Interviewer: The target is the dihydrolipoamide acyltransferase (E2) component of the pyruvate/2-oxoglutarate dehydrogenase complex from Novosphingobium, possibly just one domain of it.

Target sequence: MAVEILLPQTTPTAQRDRVTRWFAHDGDTVREGEPLFALESGNNTIAAPASGVLKINASSDASYEVGTVLGYID

Starting nanobody, numbered sequentially: QVQLQESGGGLVQAGSSLRLACAATGSTSKIFEMGWYRQAPGKQRGMVAIILTLGITDYADSVKGRFTISRDNAKNTVYLQMNSLKPEDTATYYCHAMSWLLYGKRASVETYWGQGTQVTVSS

This is the structural model for those sequences.
Amino acid sequence: MAVEILLPQTTPTAQRDRVTRWFAHDGDTVREGEPLFALESGNNTIAAPASGVLKINASSDASYEVGTVLGYID
Amino acid sequence: QVQLQESGGGLVQAGSSLRLACAATGSTSKIFEMGWYRQAPGKQRGMVAIILTLGITDYADSVKGRFTISRDNAKNTVYLQMNSLKPEDTATYYCHAMSWLLYGKRASVETYWGQGTQVTVSS
Repeated sequence: MAVEILLPQTTPTAQRDRVTRWFAHDGDTVREGEPLFALESGNNTIAAPASGVLKINASSDASYEVGTVLGYID
Repeated sequence: QVQLQESGGGLVQAGSSLRLACAATGSTSKIFEMGWYRQAPGKQRGMVAIILTLGITDYADSVKGRFTISRDNAKNTVYLQMNSLKPEDTATYYCHAMSWLLYGKRASVETYWGQGTQVTVSS
């Protein structure tokens, strides 16, 4: 069962955010709770919501609207 | 819902230490990160220190070596030990938590903030 990863709202007023880096590569196996990606706003580190194989849709050098599907874990 | 309650702020002289605490209550089982942010007058709120559920920590450069974040999982409480305080550390300190919200096949992040506790460091 694939879990879609949405770009979160990390501050009350954020409408967009930039993924500054991914801590894993497309196709990697990740485990729930491991660091998964970082956001520019607030310098937040976001953990993986599930274990599985990561598919990355969003590059690490672009901004996206809150709610954009950044990737999924299958 | 998660509720965050900060404590431990105050007015101290430069060079002093303080320990902040933040207790999380409510639906805490999906919290993957807790931490401390601060906001000085006229500035944007910025990260001070964070700790992930697995124990990995990160700090703002300006506090490395002086501040230490820790977590008591049994109490759902995070602490910020602030040593060698400087006037530049004066700010409102906010506890911050992030949790996963699983909604069907989608994972989104819920963010929570405390009300803030004032730390004032006089020279």

Designer: Every structure and outcome here is a computed prediction, with nothing measured in a lab.

Interviewer: Take K105->H in the binder's CDR3. The lysine lies against target M1 and makes a backbone-to-backbone hydrogen bond with target E4. What happens?

Designer: It ranks about level with the starting design, which remains the parent. Histidine keeps both interactions. The hydrogen bond uses the main chain, which probably leaves some freedom in the side chain.

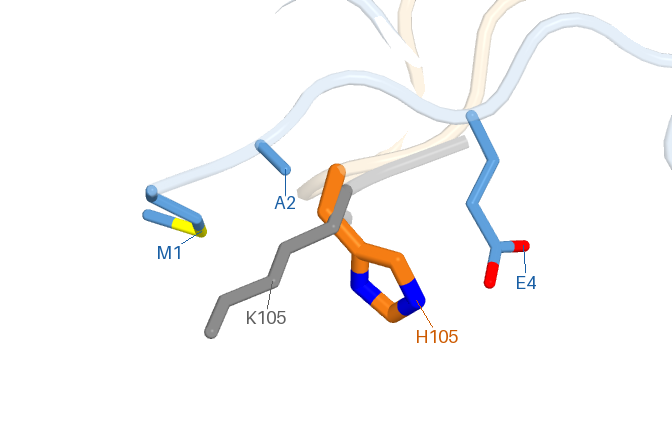
K105->H beside target M1, A2 and E4, with the old side chain gray, the new one orange and target residues blue. The close-ups each come from a single predicted structure, whose polar contacts are dashed; the text follows the consensus of the predictions, so the two can differ.

Interviewer: What about W100->I in CDR3? The tryptophan covers target I46, A47, A48 and P49 and hydrogen-bonds to the A47 backbone.

Designer: That ranks lower, and no reliable binding arrangement emerges. Isoleucine is hydrophobic too, but it probably cannot cover this stretch as a broad, flat ring does.

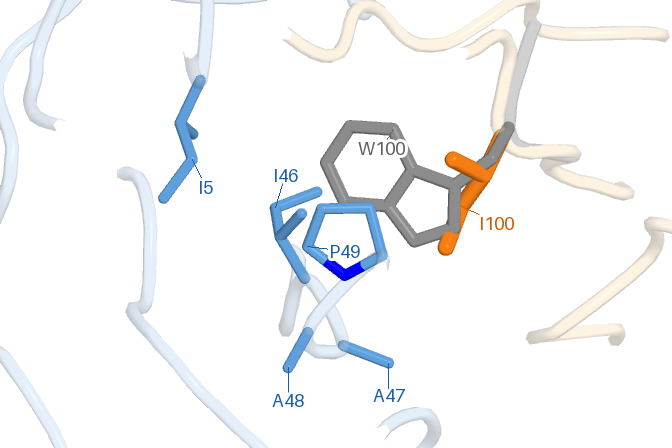
W100->I laid onto the parent's pose, near target I46 to P49.

Interviewer: In CDR2, the binder's D58 only grazes target N43. How does D58->V do?

Designer: The ranking is essentially unchanged, so aspartate stays. Valine makes no consistent contact with the target, and there seems to have been little to lose.

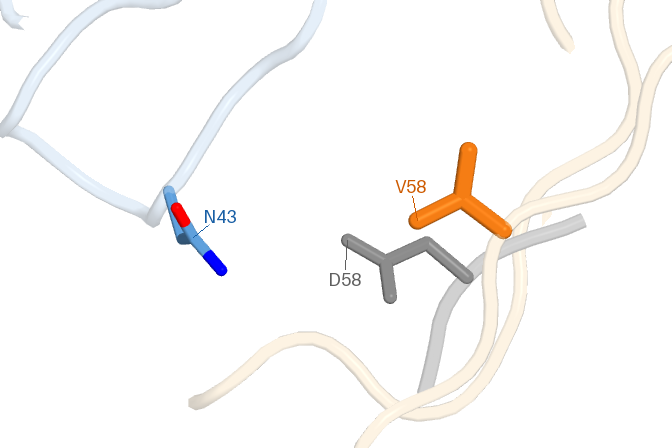
D58->V near target N43.

Interviewer: And L54->G + T111->V? The CDR2 leucine rests on target G33 and E34, the CDR3 threonine on target T10.

Designer: Neither higher nor lower to any real degree, and the parent stands. Glycine gives up the leucine's contacts, while valine, shaped much like threonine, still meets T10. The pair could conceal a loss offset by a gain.

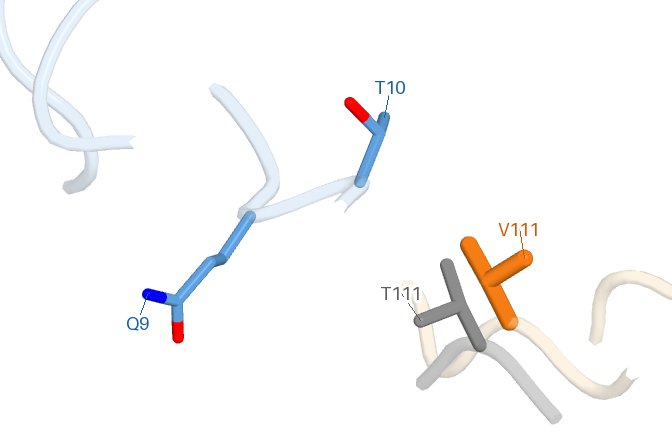
T111->V near target Q9 and T10.

Interviewer: Now K105->R + S108->T, both in CDR3. K105 has its contacts with target M1 and E4, and S108 brushes target L6.

Designer: This variant ranks higher and becomes the parent. Arginine preserves the lysine's interactions, threonine lightly touches target L6, L7 and P8, and the binder's V109 gains packing against target I46. Threonine's branched side chain favors an extended backbone and may help seat the loop, but neither mutation can be credited separately.

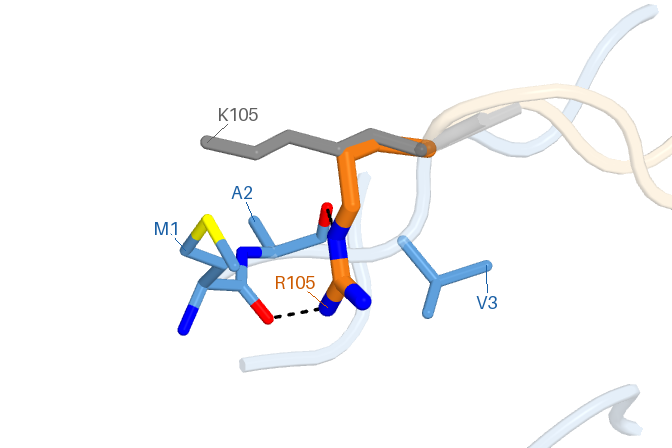
K105->R beside target M1, A2 and V3.

Interviewer: How does W100->V fare, replacing the ring that lies along target I46 to P49?

Designer: It ranks far lower, with no dependable pose. Valine is smaller still than isoleucine and likewise lacks a ring, so it probably leaves much of that surface uncovered.

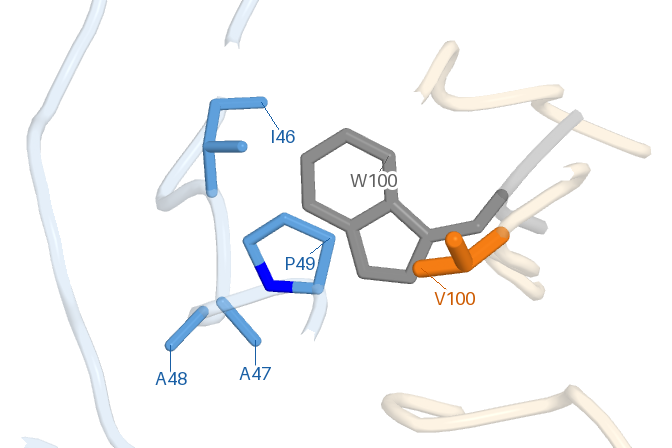
W100->V near target I46 to P49.

Interviewer: Consider E33->V + T53->V. The binder's E33, in CDR1, skims target N44 and T45, while its T53, in CDR2, has no stable contact.

Designer: The pair ranks higher, and both carry forward. V33 just reaches T45, V53 packs against target G33, and the binder's M98 adds a contact with target T10. Removing a partly buried charge could help, as could placing a nonpolar group against glycine. Their shares cannot be separated.

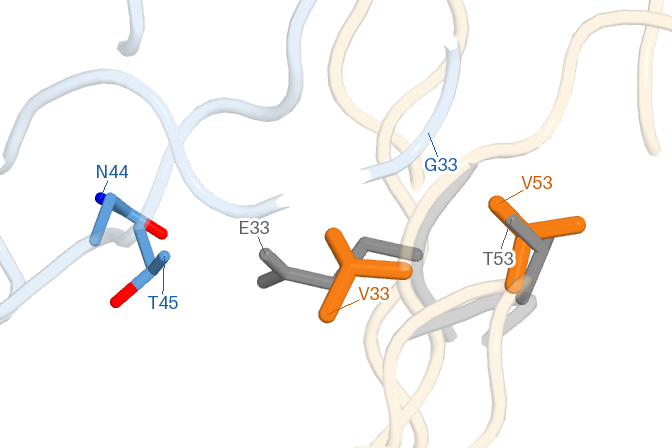
E33->V + T53->V near target G33, N44 and T45.

Interviewer: What of H96->N + T111->E in CDR3? The histidine lightly touches target N44, and the threonine now only grazes target Q9 and T10.

Designer: Together they rank lower. N96 has no lasting contact, and E111 merely brushes T10. Meanwhile the binder's framework residue Y37 loses its packing on target G42 and its hydrogen bonds to the G42 backbone and N44. That indirect loss may explain the drop, though either mutation could cause it.

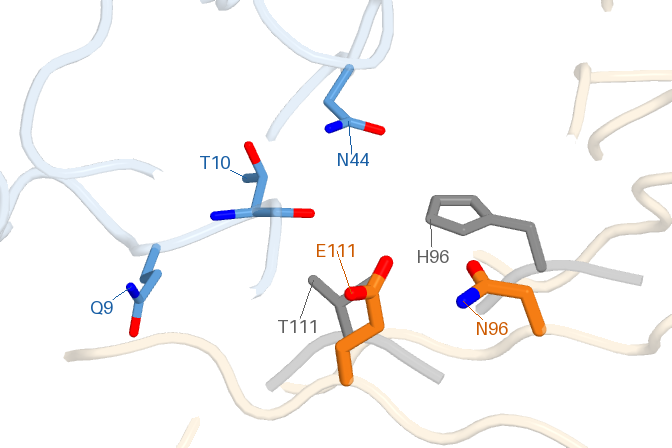
H96->N + T111->E near target Q9, T10 and N44.

Interviewer: The binder's M98, in CDR3, sits against target T10, N44 and I46. What does M98->E do?

Designer: The variant ranks lower. Glutamate makes only glancing contacts with target N44, T45 and I46, and binder Y37 stops packing on target G42. Methionine's flexible, nonpolar chain seems to suit a spot beside isoleucine, where a carboxylate would shed water without finding a positive partner.

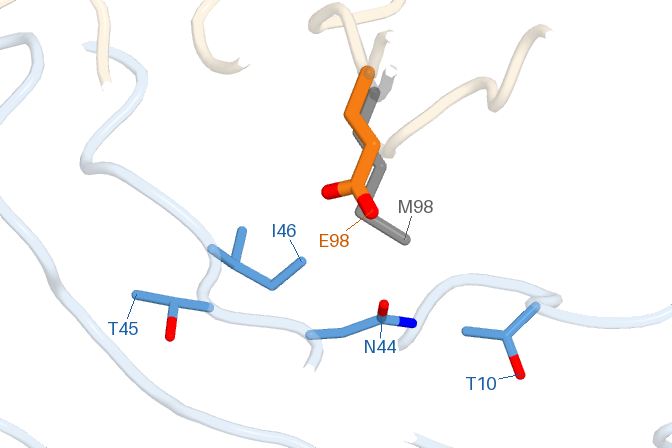
M98->E among target T10, N44, T45 and I46.

Interviewer: And F32->L + R106->K? The CDR1 phenylalanine lies on target I46 and A47. The CDR3 arginine rests on target E4 and L6 and forms a salt bridge with E4.

Designer: It ranks much lower, and the complex has no trustworthy pose. Both swaps look conservative, but leucine lacks the flat ring, and lysine keeps the charge without arginine's broad hydrogen-bonding group. Either loss, or both, could be responsible.

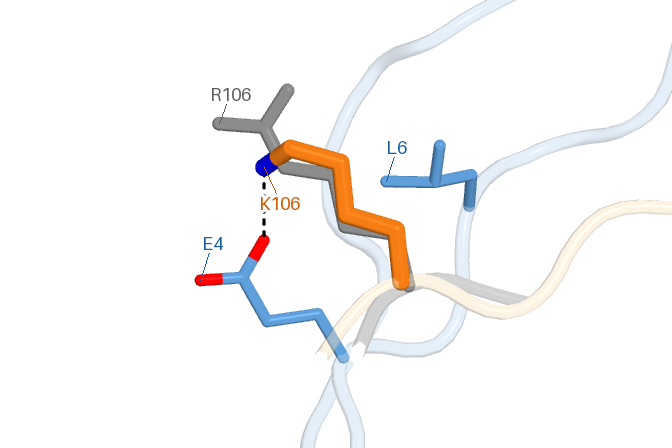
R106->K near target E4 and L6.

Interviewer: What about L54->G alone, removing the side chain that meets target G33 and E34?

Designer: This ranks lower, so leucine stays. Glycine again makes no steady contact, suggesting that the leucine's packing is useful. The earlier neutral result involved T111->V and a different parent, and either difference might have masked the cost.

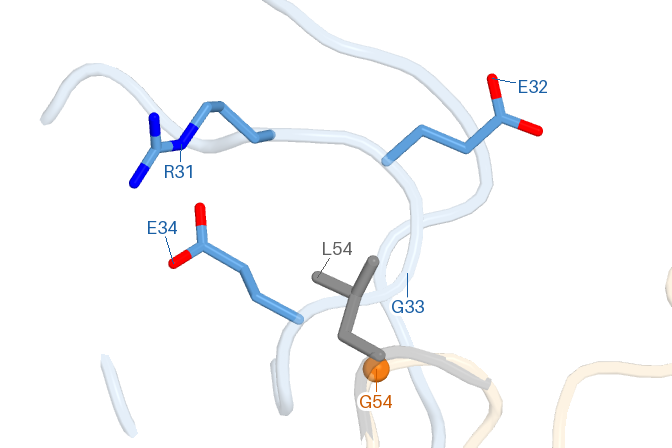
L54->G near target R31 to E34.

Interviewer: Take M98->Q + W100->I. M98 touches target T10, N44 and I46. In this parent, W100 covers target A47 to P49 and hydrogen-bonds to the A47 backbone.

Designer: The combination ranks lower, and the binder shifts. Q98 packs on I46 and hydrogen-bonds to the backbone of target T45 and A47, but I100 only skims target E32 and P49. Binder F32 leaves I46 and picks up target E32, G33 and P49, while binder Y37 loses its hold on target G42. The new hydrogen bonds apparently do not compensate, and W100->I already ranked lower alone.

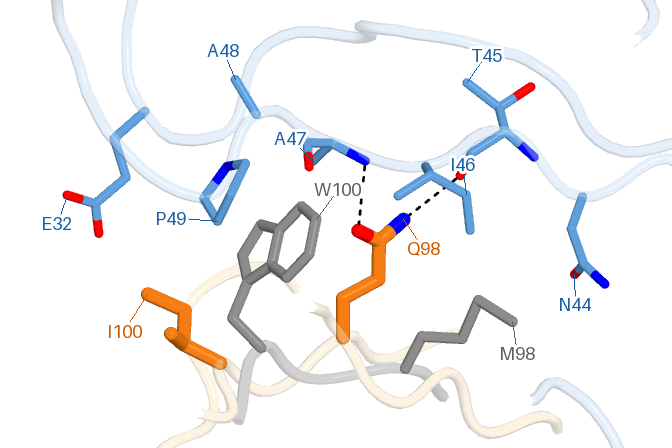
M98->Q + W100->I near target E32 and N44 to P49.

Interviewer: How about W100->F, at that same site over target A47 to P49?

Designer: Phenylalanine ranks higher, giving a new parent. It packs on all three residues without the hydrogen bond to A47, so that bond appears dispensable. A compact, nonpolar ring may simply fit these alanines and the proline better.

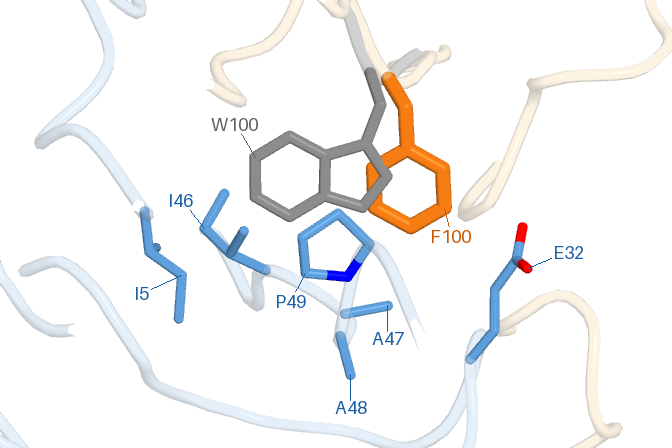
W100->F near target E32 and I46 to P49.

Interviewer: With F100 now lying on target A47, A48 and P49, what does F100->R give?

Designer: A far lower rank and no convincing pose. Arginine is large, but a flexible, charged chain is probably a poor match for this nonpolar patch.

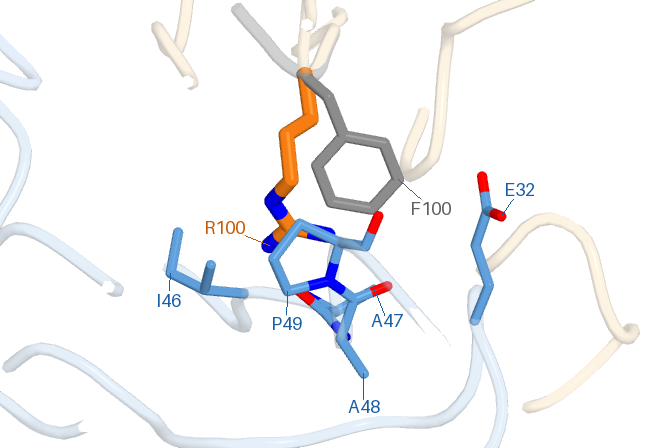
F100->R laid onto the parent's pose, near target E32 and I46 to P49.

Interviewer: And F100->Y, adding a hydroxyl to the ring on those three target residues?

Designer: That ranks far lower as well. Tyrosine keeps the packing and even hydrogen-bonds to the A47 backbone. Further along CDR3, however, binder A107 loses its backbone hydrogen bond with target L6, and binder V109 leaves target I46. Accommodating the hydroxyl may displace the loop, though the local contacts do not explain so large a fall.

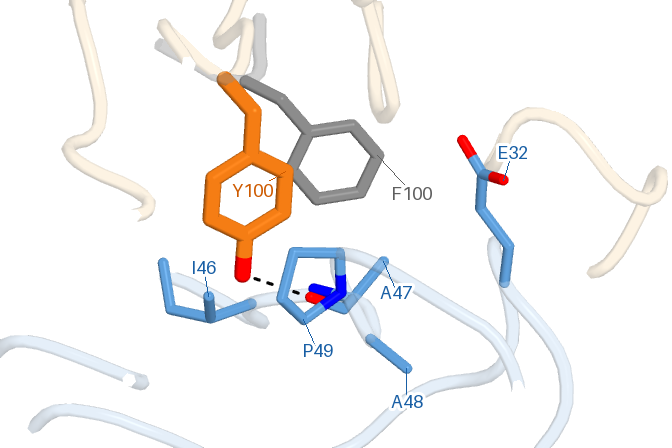
F100->Y near target E32 and I46 to P49.

Interviewer: Consider L54->K + M98->T. The leucine contacts target G33 and E34, and the methionine target T10, N44 and I46.

Designer: The variant ranks much lower, and no pose is predicted with confidence. Lysine might in principle pair with E34, but nothing supports that here, and threonine probably lacks methionine's reach. Both positions also suffered from other single mutations, so the blame cannot be assigned.

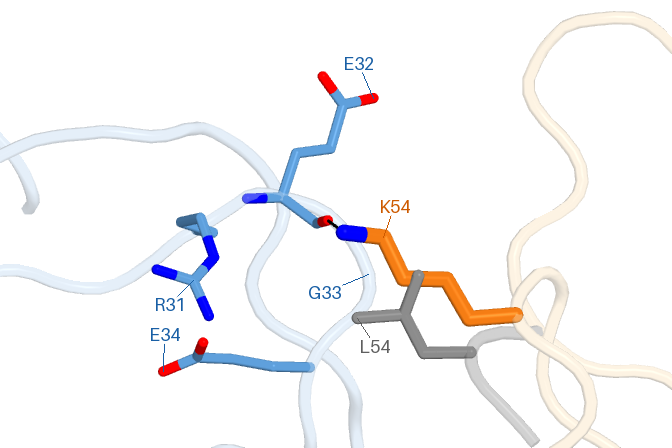
L54->K near target R31 to E34.

Interviewer: In CDR3, the binder's L102 only brushes target P49. What happens with L102->F?

Designer: It ranks higher and is kept. Phenylalanine turns the light touch into real packing against P49. Aromatic faces often stack well on proline rings, which is a plausible reason.

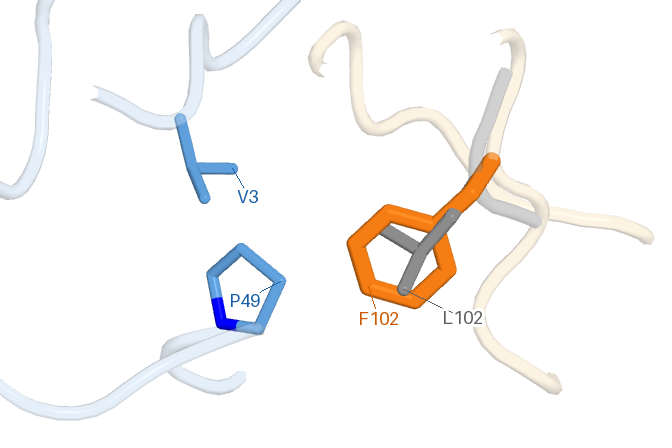
L102->F near target V3 and P49.

Interviewer: Which design is best overall?

Designer: That last variant, which ranks far higher than the start and has a confidently predicted interface. It carries E33->V + T53->V + W100->F + L102->F + K105->R + S108->T.

Final sequence: QVQLQESGGGLVQAGSSLRLACAATGSTSKIFVMGWYRQAPGKQRGMVAIILVLGITDYADSVKGRFTISRDNAKNTVYLQMNSLKPEDTATYYCHAMSFLFYGRRATVETYWGQGTQVTVSS

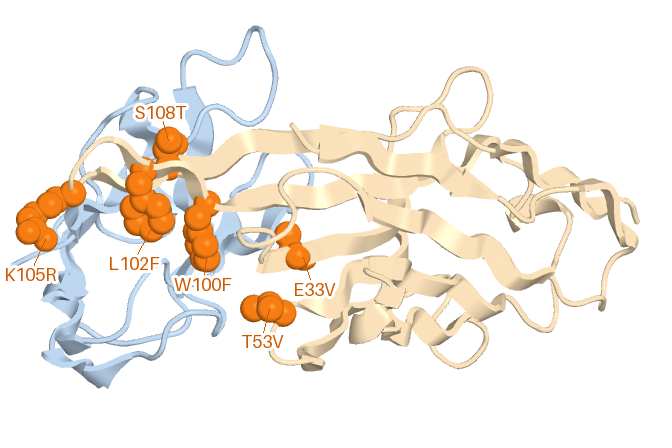
The final complex, with the target pale blue, the binder pale orange and the side chains that differ from the start as orange spheres.

Interviewer: So what does this target want from a binder?

Designer: The predictions favor nonpolar cover over target I46 to P49. That means phenylalanine at binder positions 100 and 102, alongside F32, with the long, uncharged M98 reaching target T10, N44 and I46. They also favor hydrophobic CDR2 residues, L52, V53, L54 and I56, around target G33 to P35 and T45.

Polar contacts frame this packing. Binder R105 and A107 pair through their backbone with target E4 and L6, R106 forms a salt bridge to E4, and Y37 hydrogen-bonds to target G42 and N44. Binder V109 adds packing on target P8 and I46, while positions 58 and 105 tolerate some change.

The predictions disfavor small branched residues, arginine or tyrosine at binder position 100, glutamate at 98, glycine at 54 in the later parent, and replacing F32 and R106 together. Variants that loosen Y37 or the CDR3 backbone pairing rank lower, even when they add hydrogen bonds elsewhere.